Mutating a minibinder against a phosphotransferase system EIIA protein

The target was phosphoenolpyruvate-dependent sugar phosphotransferase system EIIA 2, from Bacillota, possibly just one domain of it: MRRLEMKTRYLVIHGTADNNEQAIKLCGEALYKAGIVSENFGDLCAKRERDFPTGLPTEIPTAIPHVKDEGITENAICLLKLNHPVTFKRLDDDTEEVKTDMIFNLAIRDADEHLAVLQKMMAFLNNPEVLTKCKKLSNEETEVYLQEQLES

The starting design was a 69-residue minibinder: GLNDFLSAVRGATPEEALALGRKYFEEQKAGEVSKKDLRMIQIFVILVKADYGADVQKPKAVFKEQAKQ

This is the structural model for those sequences.
């Protein structure tokens, strides 16, 4: 009997960006260099962001840029921790904005797991204590923490 | 609340998740769901429509002020 268990990869990076599109492209570059997405993935996410913003007006605001793309080779989440916040339009009202220093770029390969990934992300992102911890941990520690929190 | 909603959508189809979201929106009118929880449920519903809906208008159009005039 064979089991196909799809494990999500977690990448955590640190950086500086002047705006949300630059931030998204930093995440896309990290995912590309890890072999997870096509080279243009960040551009595709930025393009989708213009049409369907992903800023979340949670207690600690975040954003979840993502796009459907056949070039995604496995499920992954890249968290970018920014030195300075950037502005995102709100997902639920594109006339409003949030500022965030934590960007979660999602790469979801499997359509049958897409809803589950979104459900887990919403539960996680609605909790300011876990986000505060992500800010305090090192990048390597944050990768382990994300796996523990999102795959439990 | 939001936790109950998120638990209920585990394993759901997109259509089932949207139907559950509509139910929670009606329960807010009855005072059974907080405004904060409803906002997060609305955000989740918008995401589902945007990501799955070839037949769905831009997410904002579904939840623009018509949702209870």
């Amino acid at each position: 009997m064979r089991r196909l268990e799809m494990k999500t990869r977690y990448l955590v990076i640190h950086g500086t960006a002047d705006n949300n599109e630059q931030a998204i492209k930093l995440c896309g570059e990290a995912l590309y260099k890890a072999g997870i997405v096509s080279e243009n993935f960040g551009d595709l996410c930025a393009k989708r962001e213009r049409d369907f913003p992903t800023g979340l007006p949670t207690e600690i605001p975040t954003a979840i840029p993502h796009v459907k793309d056949e070039g995604i080779t496995e499920n992954a989440i890249c968290l970018l921790k920014l030195n300075h916040p950037v502005t995102f339009k709100r997902l639920d009202d594109d006339t409003e904005e949030v500022k965030t220093d934590m960007i979660f770029n999602l790469a979801i390969r499997d359509a049958d797991e897409h809803l589950a990934v979104l459900q887990k992300m919403m539960a996680f992102l609605n909790n300011p204590e876990v986000l505060t911890k992500c800010k305090k941990l090192s990048n390597e520690e944050t990768e382990v923490y994300l796996q523990e929190q999102l795959e439990s | 609340g939001l936790n109950d909603f998120l638990s209920a959508v585990r394993g759901a189809t997109p259509e089932e998740a949207l139907a559950l979201g509509r139910k929670y929106f009606e329960e807010q009118k009855a005072g059974e769901v907080s405004k904060k929880d409803l906002r997060m449920i609305q955000i989740f519903v918008i995401l589902v429509k945007a990501d799955y809906g070839a037949d769905v208008q831009k997410p904002k159009a579904v939840f623009k002020e018509q949702a209870k005039q």

The site combined a helical stretch of the target, including L115, L118, Q119 and M122, with loops carrying F52, P57, L91 and D92. The binder met it mainly through helix 3, with helices 1 and 4 at the edges. All structures and changes in binding described here were computed, not measured. Each variant was built on the running best and compared with it, and mutations always refer to the binder.

The first variant tried Y52K, and predicted binding dropped sharply. The helix 3 tyrosine had rested against target H114 and L115 and hydrogen-bonded to the backbone of target A111 and L115. With lysine, no reliable pose emerged, suggesting that the starting design depended on that ring.

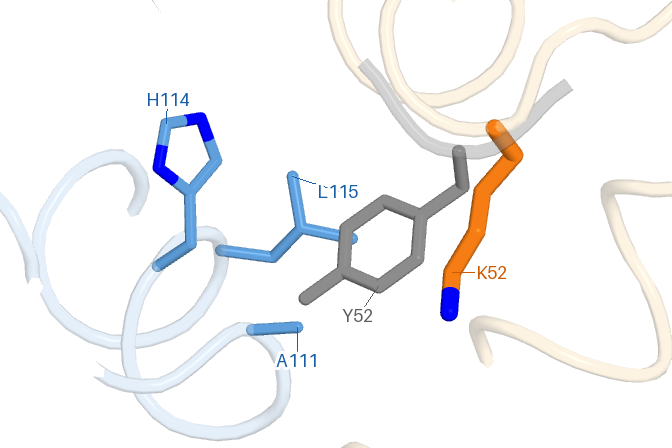
Y52K beside target A111, H114 and L115, with the old side chain gray, the new one orange and target residues blue. Throughout, dashed lines are the polar contacts of just the one model drawn; the discussion ignores those that don't recur across predictions.

Where A8E was made, predicted affinity climbed, and this variant became the running best. Neither residue at this helix 1 position kept steady contact with the target, so the contacts did not explain the gain.

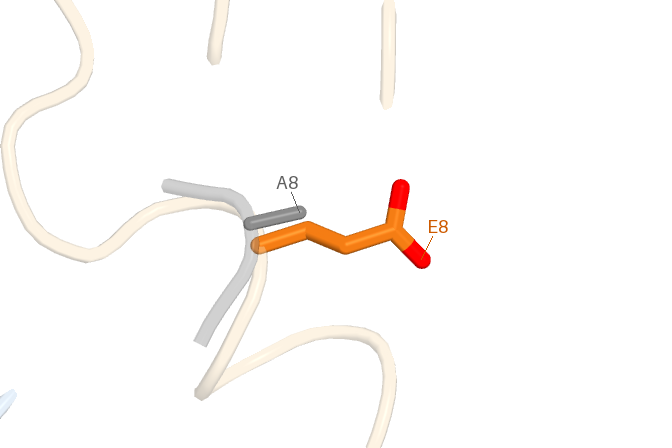
A8E, with no target residue close enough to draw.

Judged against the running best, the variant with L2V, A12G and F44Y had a much looser predicted hold. The shorter V2 only grazed target N126, and G12, like the alanine before it, only brushed target L115. In helix 3, Y44 kept target L115, L118 and Q119 but lost M122. A hydroxyl may suit that greasy patch poorly, although no mutation was tested alone.

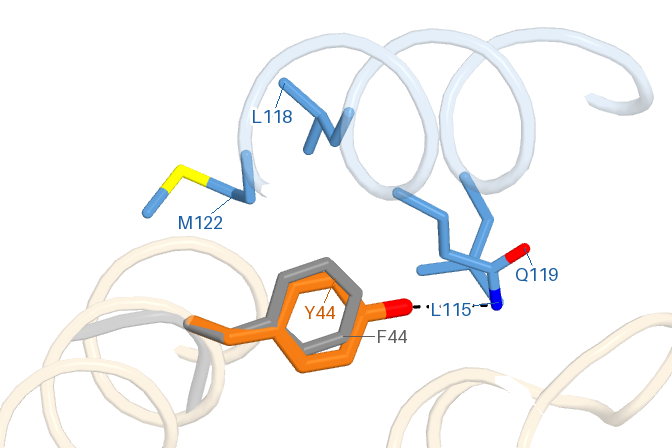
F44Y with target L115, L118, Q119 and M122.

What R10E, I43L and D51E did together was weaken modelled binding greatly. E10 gave up a faint contact with target Q119, while L43 kept the isoleucine's partners. E51 retained the polar links to target R48, H66, K68 and H114, but leaned on L118 instead of H114. Such modest changes left the size of the loss unexplained.

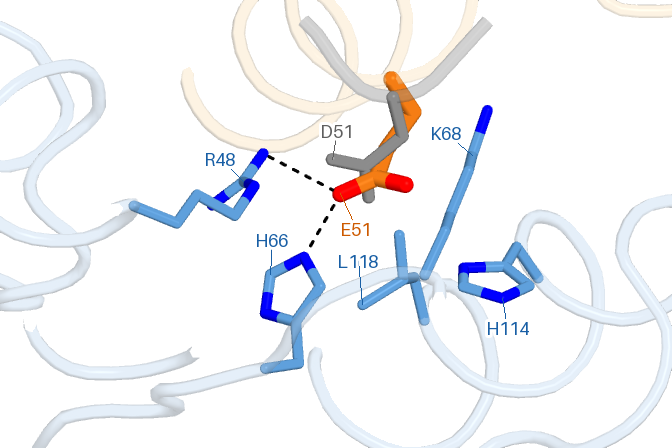
D51E with target R48, H66, K68, H114 and L118.

For L6I, A17F and I43V, the prediction was a decline from the running best. I6 lost target Q119 and M122, and the smaller V43 no longer reached M122, which F17 now touched from helix 2. Binder F44 also came away from target L115, L118 and Q119, so the hydrophobic core of the interface may have been rearranged for the worse.

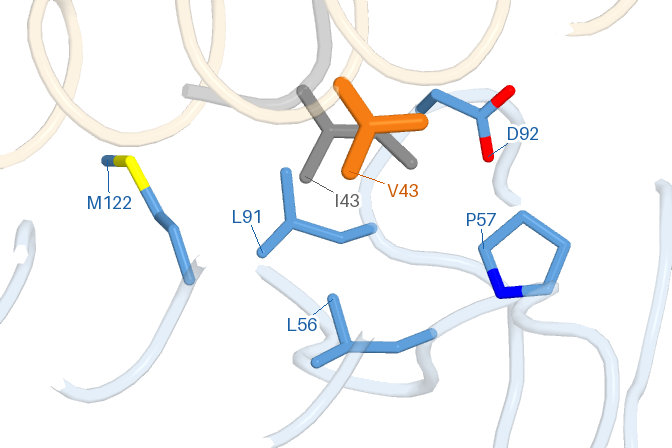
I43V with target L56, P57, L91, D92 and M122.

With D51A, predicted binding fell. The helix 3 aspartate had formed a salt bridge with target R48 and hydrogen bonds to target H66 and H114. Alanine lost these while keeping the backbone hydrogen bond to target K68. New packing elsewhere apparently could not replace a carboxylate in these basic, polar surroundings.

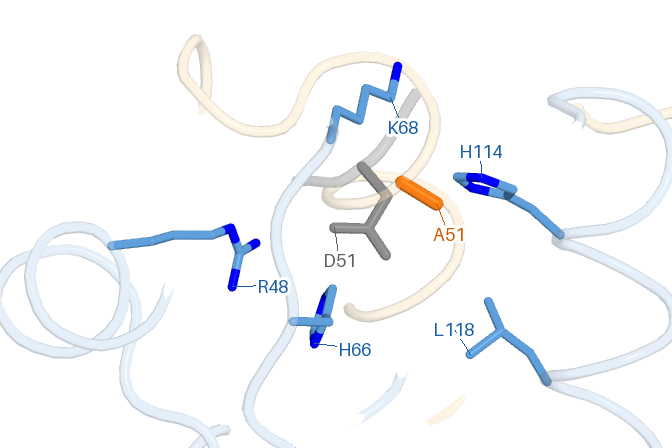
D51A with target R48, H66, K68, H114 and L118.

Where K60R was made, predicted affinity was essentially preserved, and the mutation was not kept. In this design, neither side chain reached steadily from helix 4 to the target.

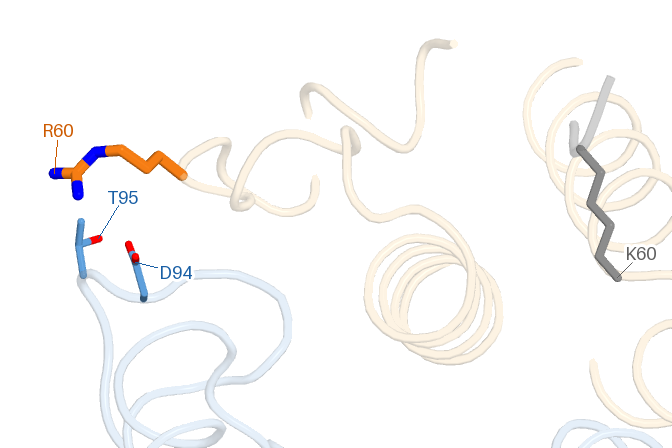
K60R near target D94 and T95, with the old binder laid onto the new pose.

The variant combining V48L, Y52K and K60R had a firmer predicted hold and became the running best. L48 settled against target L115, which valine had only grazed, while K52 abandoned the tyrosine's contacts. R60 now formed a salt bridge with target D94, lay against D92 and hydrogen-bonded to the backbone of L91. Binder K64 paired with target D93, and binder K36 reached target N126.

Y52K alone had been very costly and K60R alone neutral, so context mattered. Leucine may have replaced the tyrosine's grip on target L115, in a pose that brought helix 4 to the acidic loop, but V48L was never tested alone.

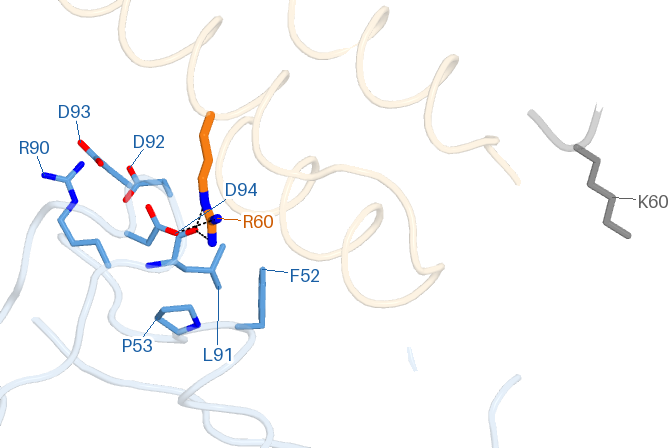
K60R near target L91, D92, D93 and D94, with the old binder laid onto the new pose.

Together, L6W, A50N and V56A greatly weakened modelled binding. W6 kept target Q119 and added M122, and A56 still touched target F52, but polar N50 largely lost the alanine's contact with that ring. Binder K36 let go of target N126, and R60 lost its hydrogen bond to target L91. Bulk in helix 1 or polarity in helix 3 could have been responsible.

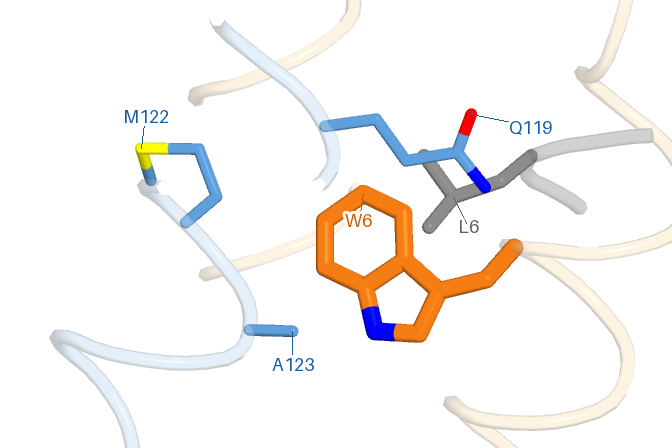
L6W with target Q119, M122 and A123.

The prediction for F5K was a large improvement, making it the running best. Neither residue contacted the target steadily, but binder N3 and S7 gained hydrogen bonds to target Q119. Replacing the hydrophobic ring may have let helix 1 sit more favorably. Meanwhile, binder I43 lost target P57, and binder D51 lost its hydrogen bond to target H114.

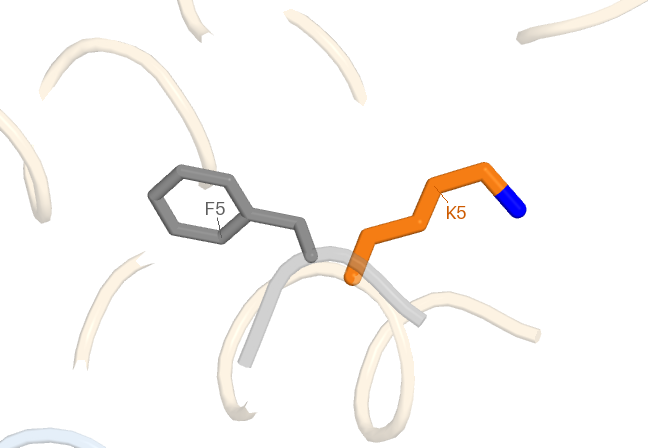
F5K, with no target residue close enough to draw.

The next variant tried S7T, I46V and L48E, and predicted binding dropped steeply, with no dependable pose. S7 had hydrogen-bonded to target Q119, I46 had nestled against target F52, L91 and D92, and L48 had covered target L115. Putting a charge against that leucine was a plausible cause, though not an isolated one.

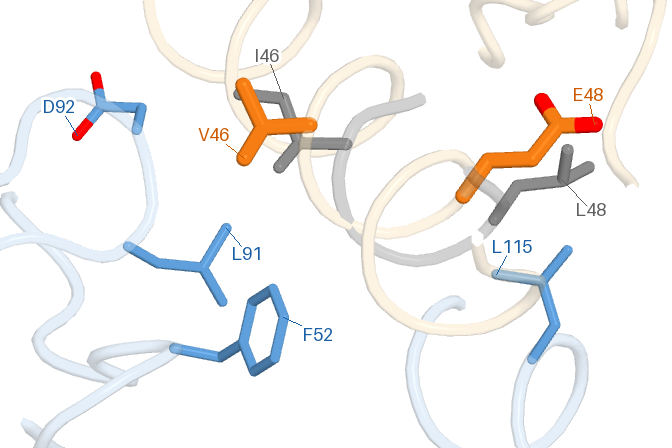
I46V and L48E with target F52, L91, D92 and L115.

Where L47W was made, predicted affinity fell a long way. This helix 3 leucine had sat among target F52, I64, L91, L118 and M122. Tryptophan picked up H66 but lost F52 and M122, and binder D37 and M40 lost contacts farther along the site. The pocket was probably too tight for so large a ring.

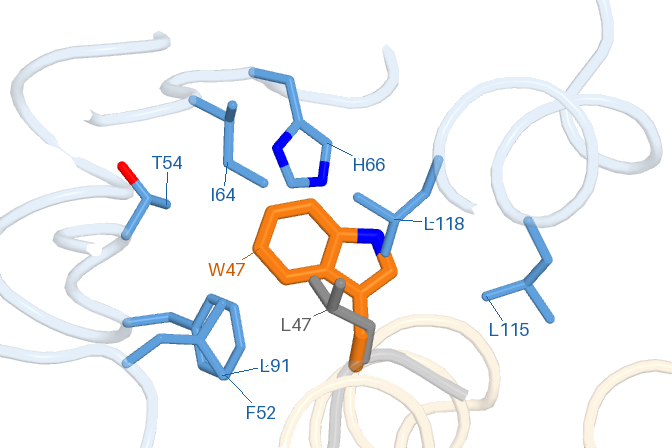
L47W with target F52, I64, H66, L91 and L118.

Judged against the running best, the D37N variant's predicted hold was neither firmer nor looser, and it was not kept. Both side chains hydrogen-bonded from helix 3 to target N126, so the charge seemed dispensable.

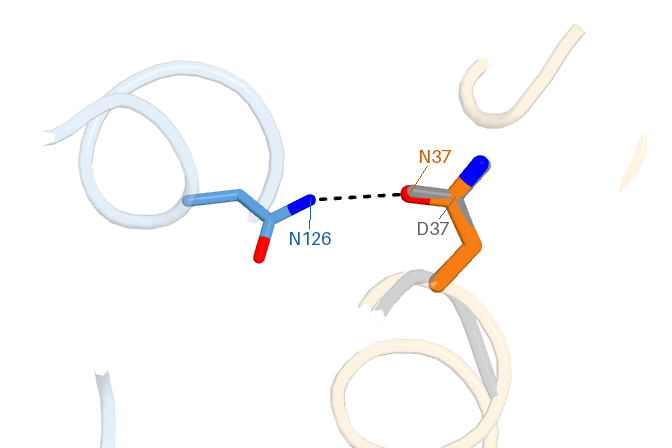
D37N with target N126.

What M40F did to modelled binding was weaken it. Phenylalanine touched the same target residues, T58, M122, L125 and N126, but binder D37 lost target N126 and binder F44 lost target M122. A rigid ring may have displaced neighbors that flexible methionine accommodated.

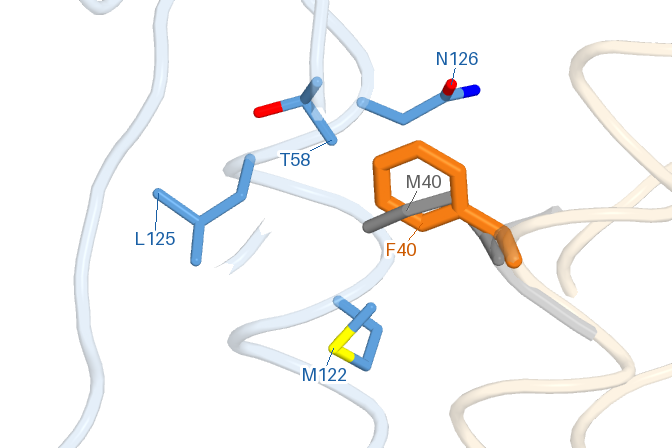
M40F with target T58, M122, L125 and N126.

For L48I, the prediction was a steep decline. Isoleucine lost steady contact with target L115, as did binder F44, although binder D51 regained target R48 and H66. Like the original valine, isoleucine branches close to the backbone, and that shape apparently reached the target less well than leucine.

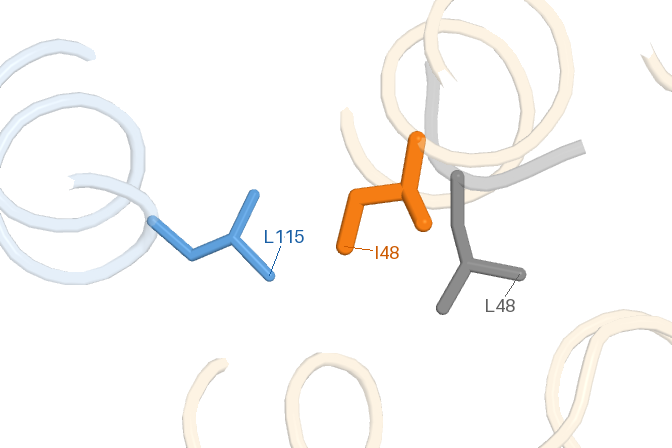
L48I with target L115.

With M40Y, I46M and A50L, predicted binding dropped sharply. Y40 added hydrogen bonds to the backbone of target L125 and N126, M46 lost target F52, and L50 still touched it. Binder D37 and F44 lost the same contacts as with M40F, again hinting that a ring at position 40 disturbed its neighbors, though the other mutations may have contributed.

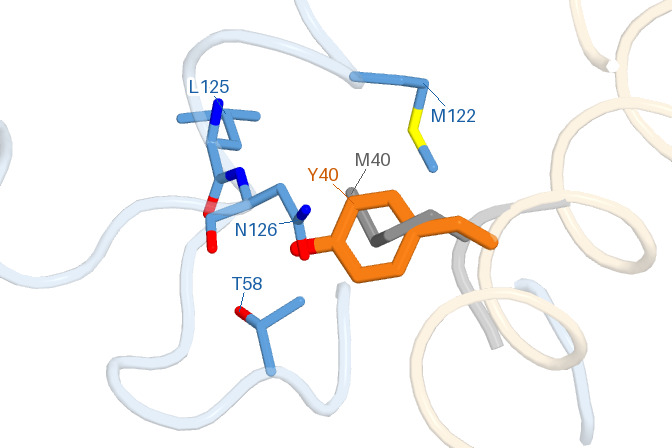
M40Y with target T58, M122, L125 and N126.

Where N3K, L6M and R39S were made, predicted affinity fell greatly and no trustworthy pose remained. N3 and L6 had both engaged target Q119, while R39 had lain against target P57 and hydrogen-bonded to its backbone. Both patches were altered at once, so the cause could not be assigned.

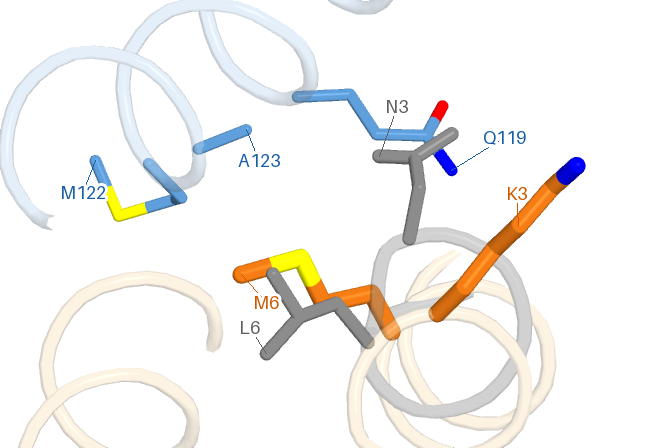
L6M and N3K with target Q119, M122 and A123.

The variant with R39K, Q57R and R60T had a looser predicted hold. K39 traded the hydrogen bond to target P57 for a salt bridge with target D92, and R57 lost a faint contact with target D94. The short, neutral T60 still touched D92 but gave up the links to target D94 and L91, plausibly contributing to the loss.

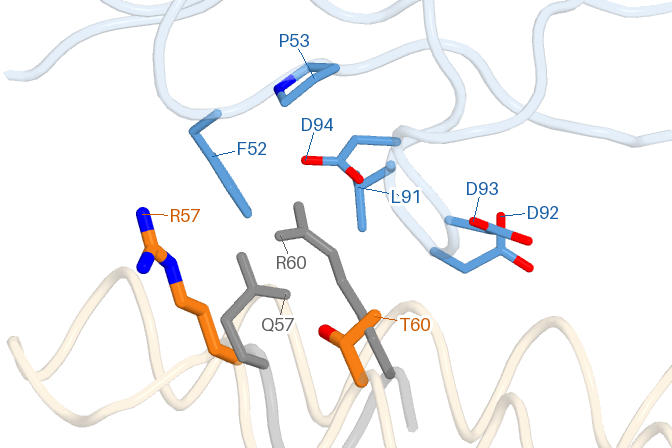
R60T and Q57R with target L91, D92, D93 and D94.

The best design overall carried F5K, A8E, V48L, Y52K and K60R, and was predicted to bind far better than the start: GLNDKLSEVRGATPEEALALGRKYFEEQKAGEVSKKDLRMIQIFVILLKADKGADVQKPRAVFKEQAKQ

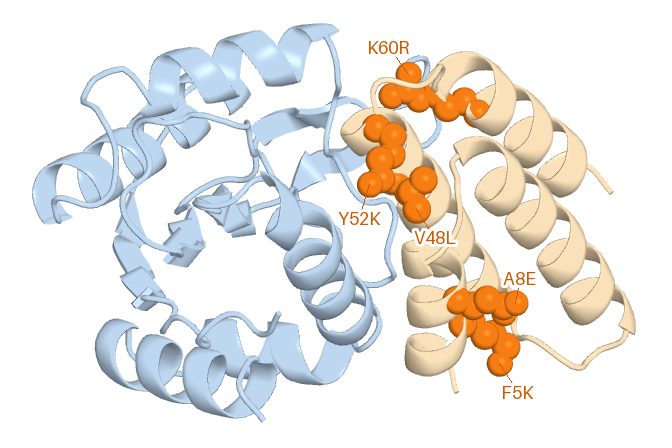
The final complex, with the target pale blue, the binder pale orange and side chains that differ from the start as orange spheres.

On this target, the predictions favor a closely fitted hydrophobic face on helix 3. Binder M40, I43, F44, I46 and L47 covered the surface formed by target F52, L91, L115, L118 and M122, with L48 reaching L115. They favor flexible methionine at position 40 and leucine at 47 and 48. Aromatic rings at 40 or 47 and isoleucine at 48 are best avoided, and tyrosine at 52 was given up successfully only alongside L48 and R60.

Around that core, the predictions favor hydrogen-bonding partners for target Q119 at binder positions 3, 7 and 10, and aspartate or asparagine at 37 for target N126. They also favor aspartate at 51, which paired with target K68 in the final design, and long basic side chains at 60 and 64 facing target D93 and D94. Lysine at 5 and glutamate at 8 improved predicted binding without steady target contact, so positions outside the interface deserve attention too.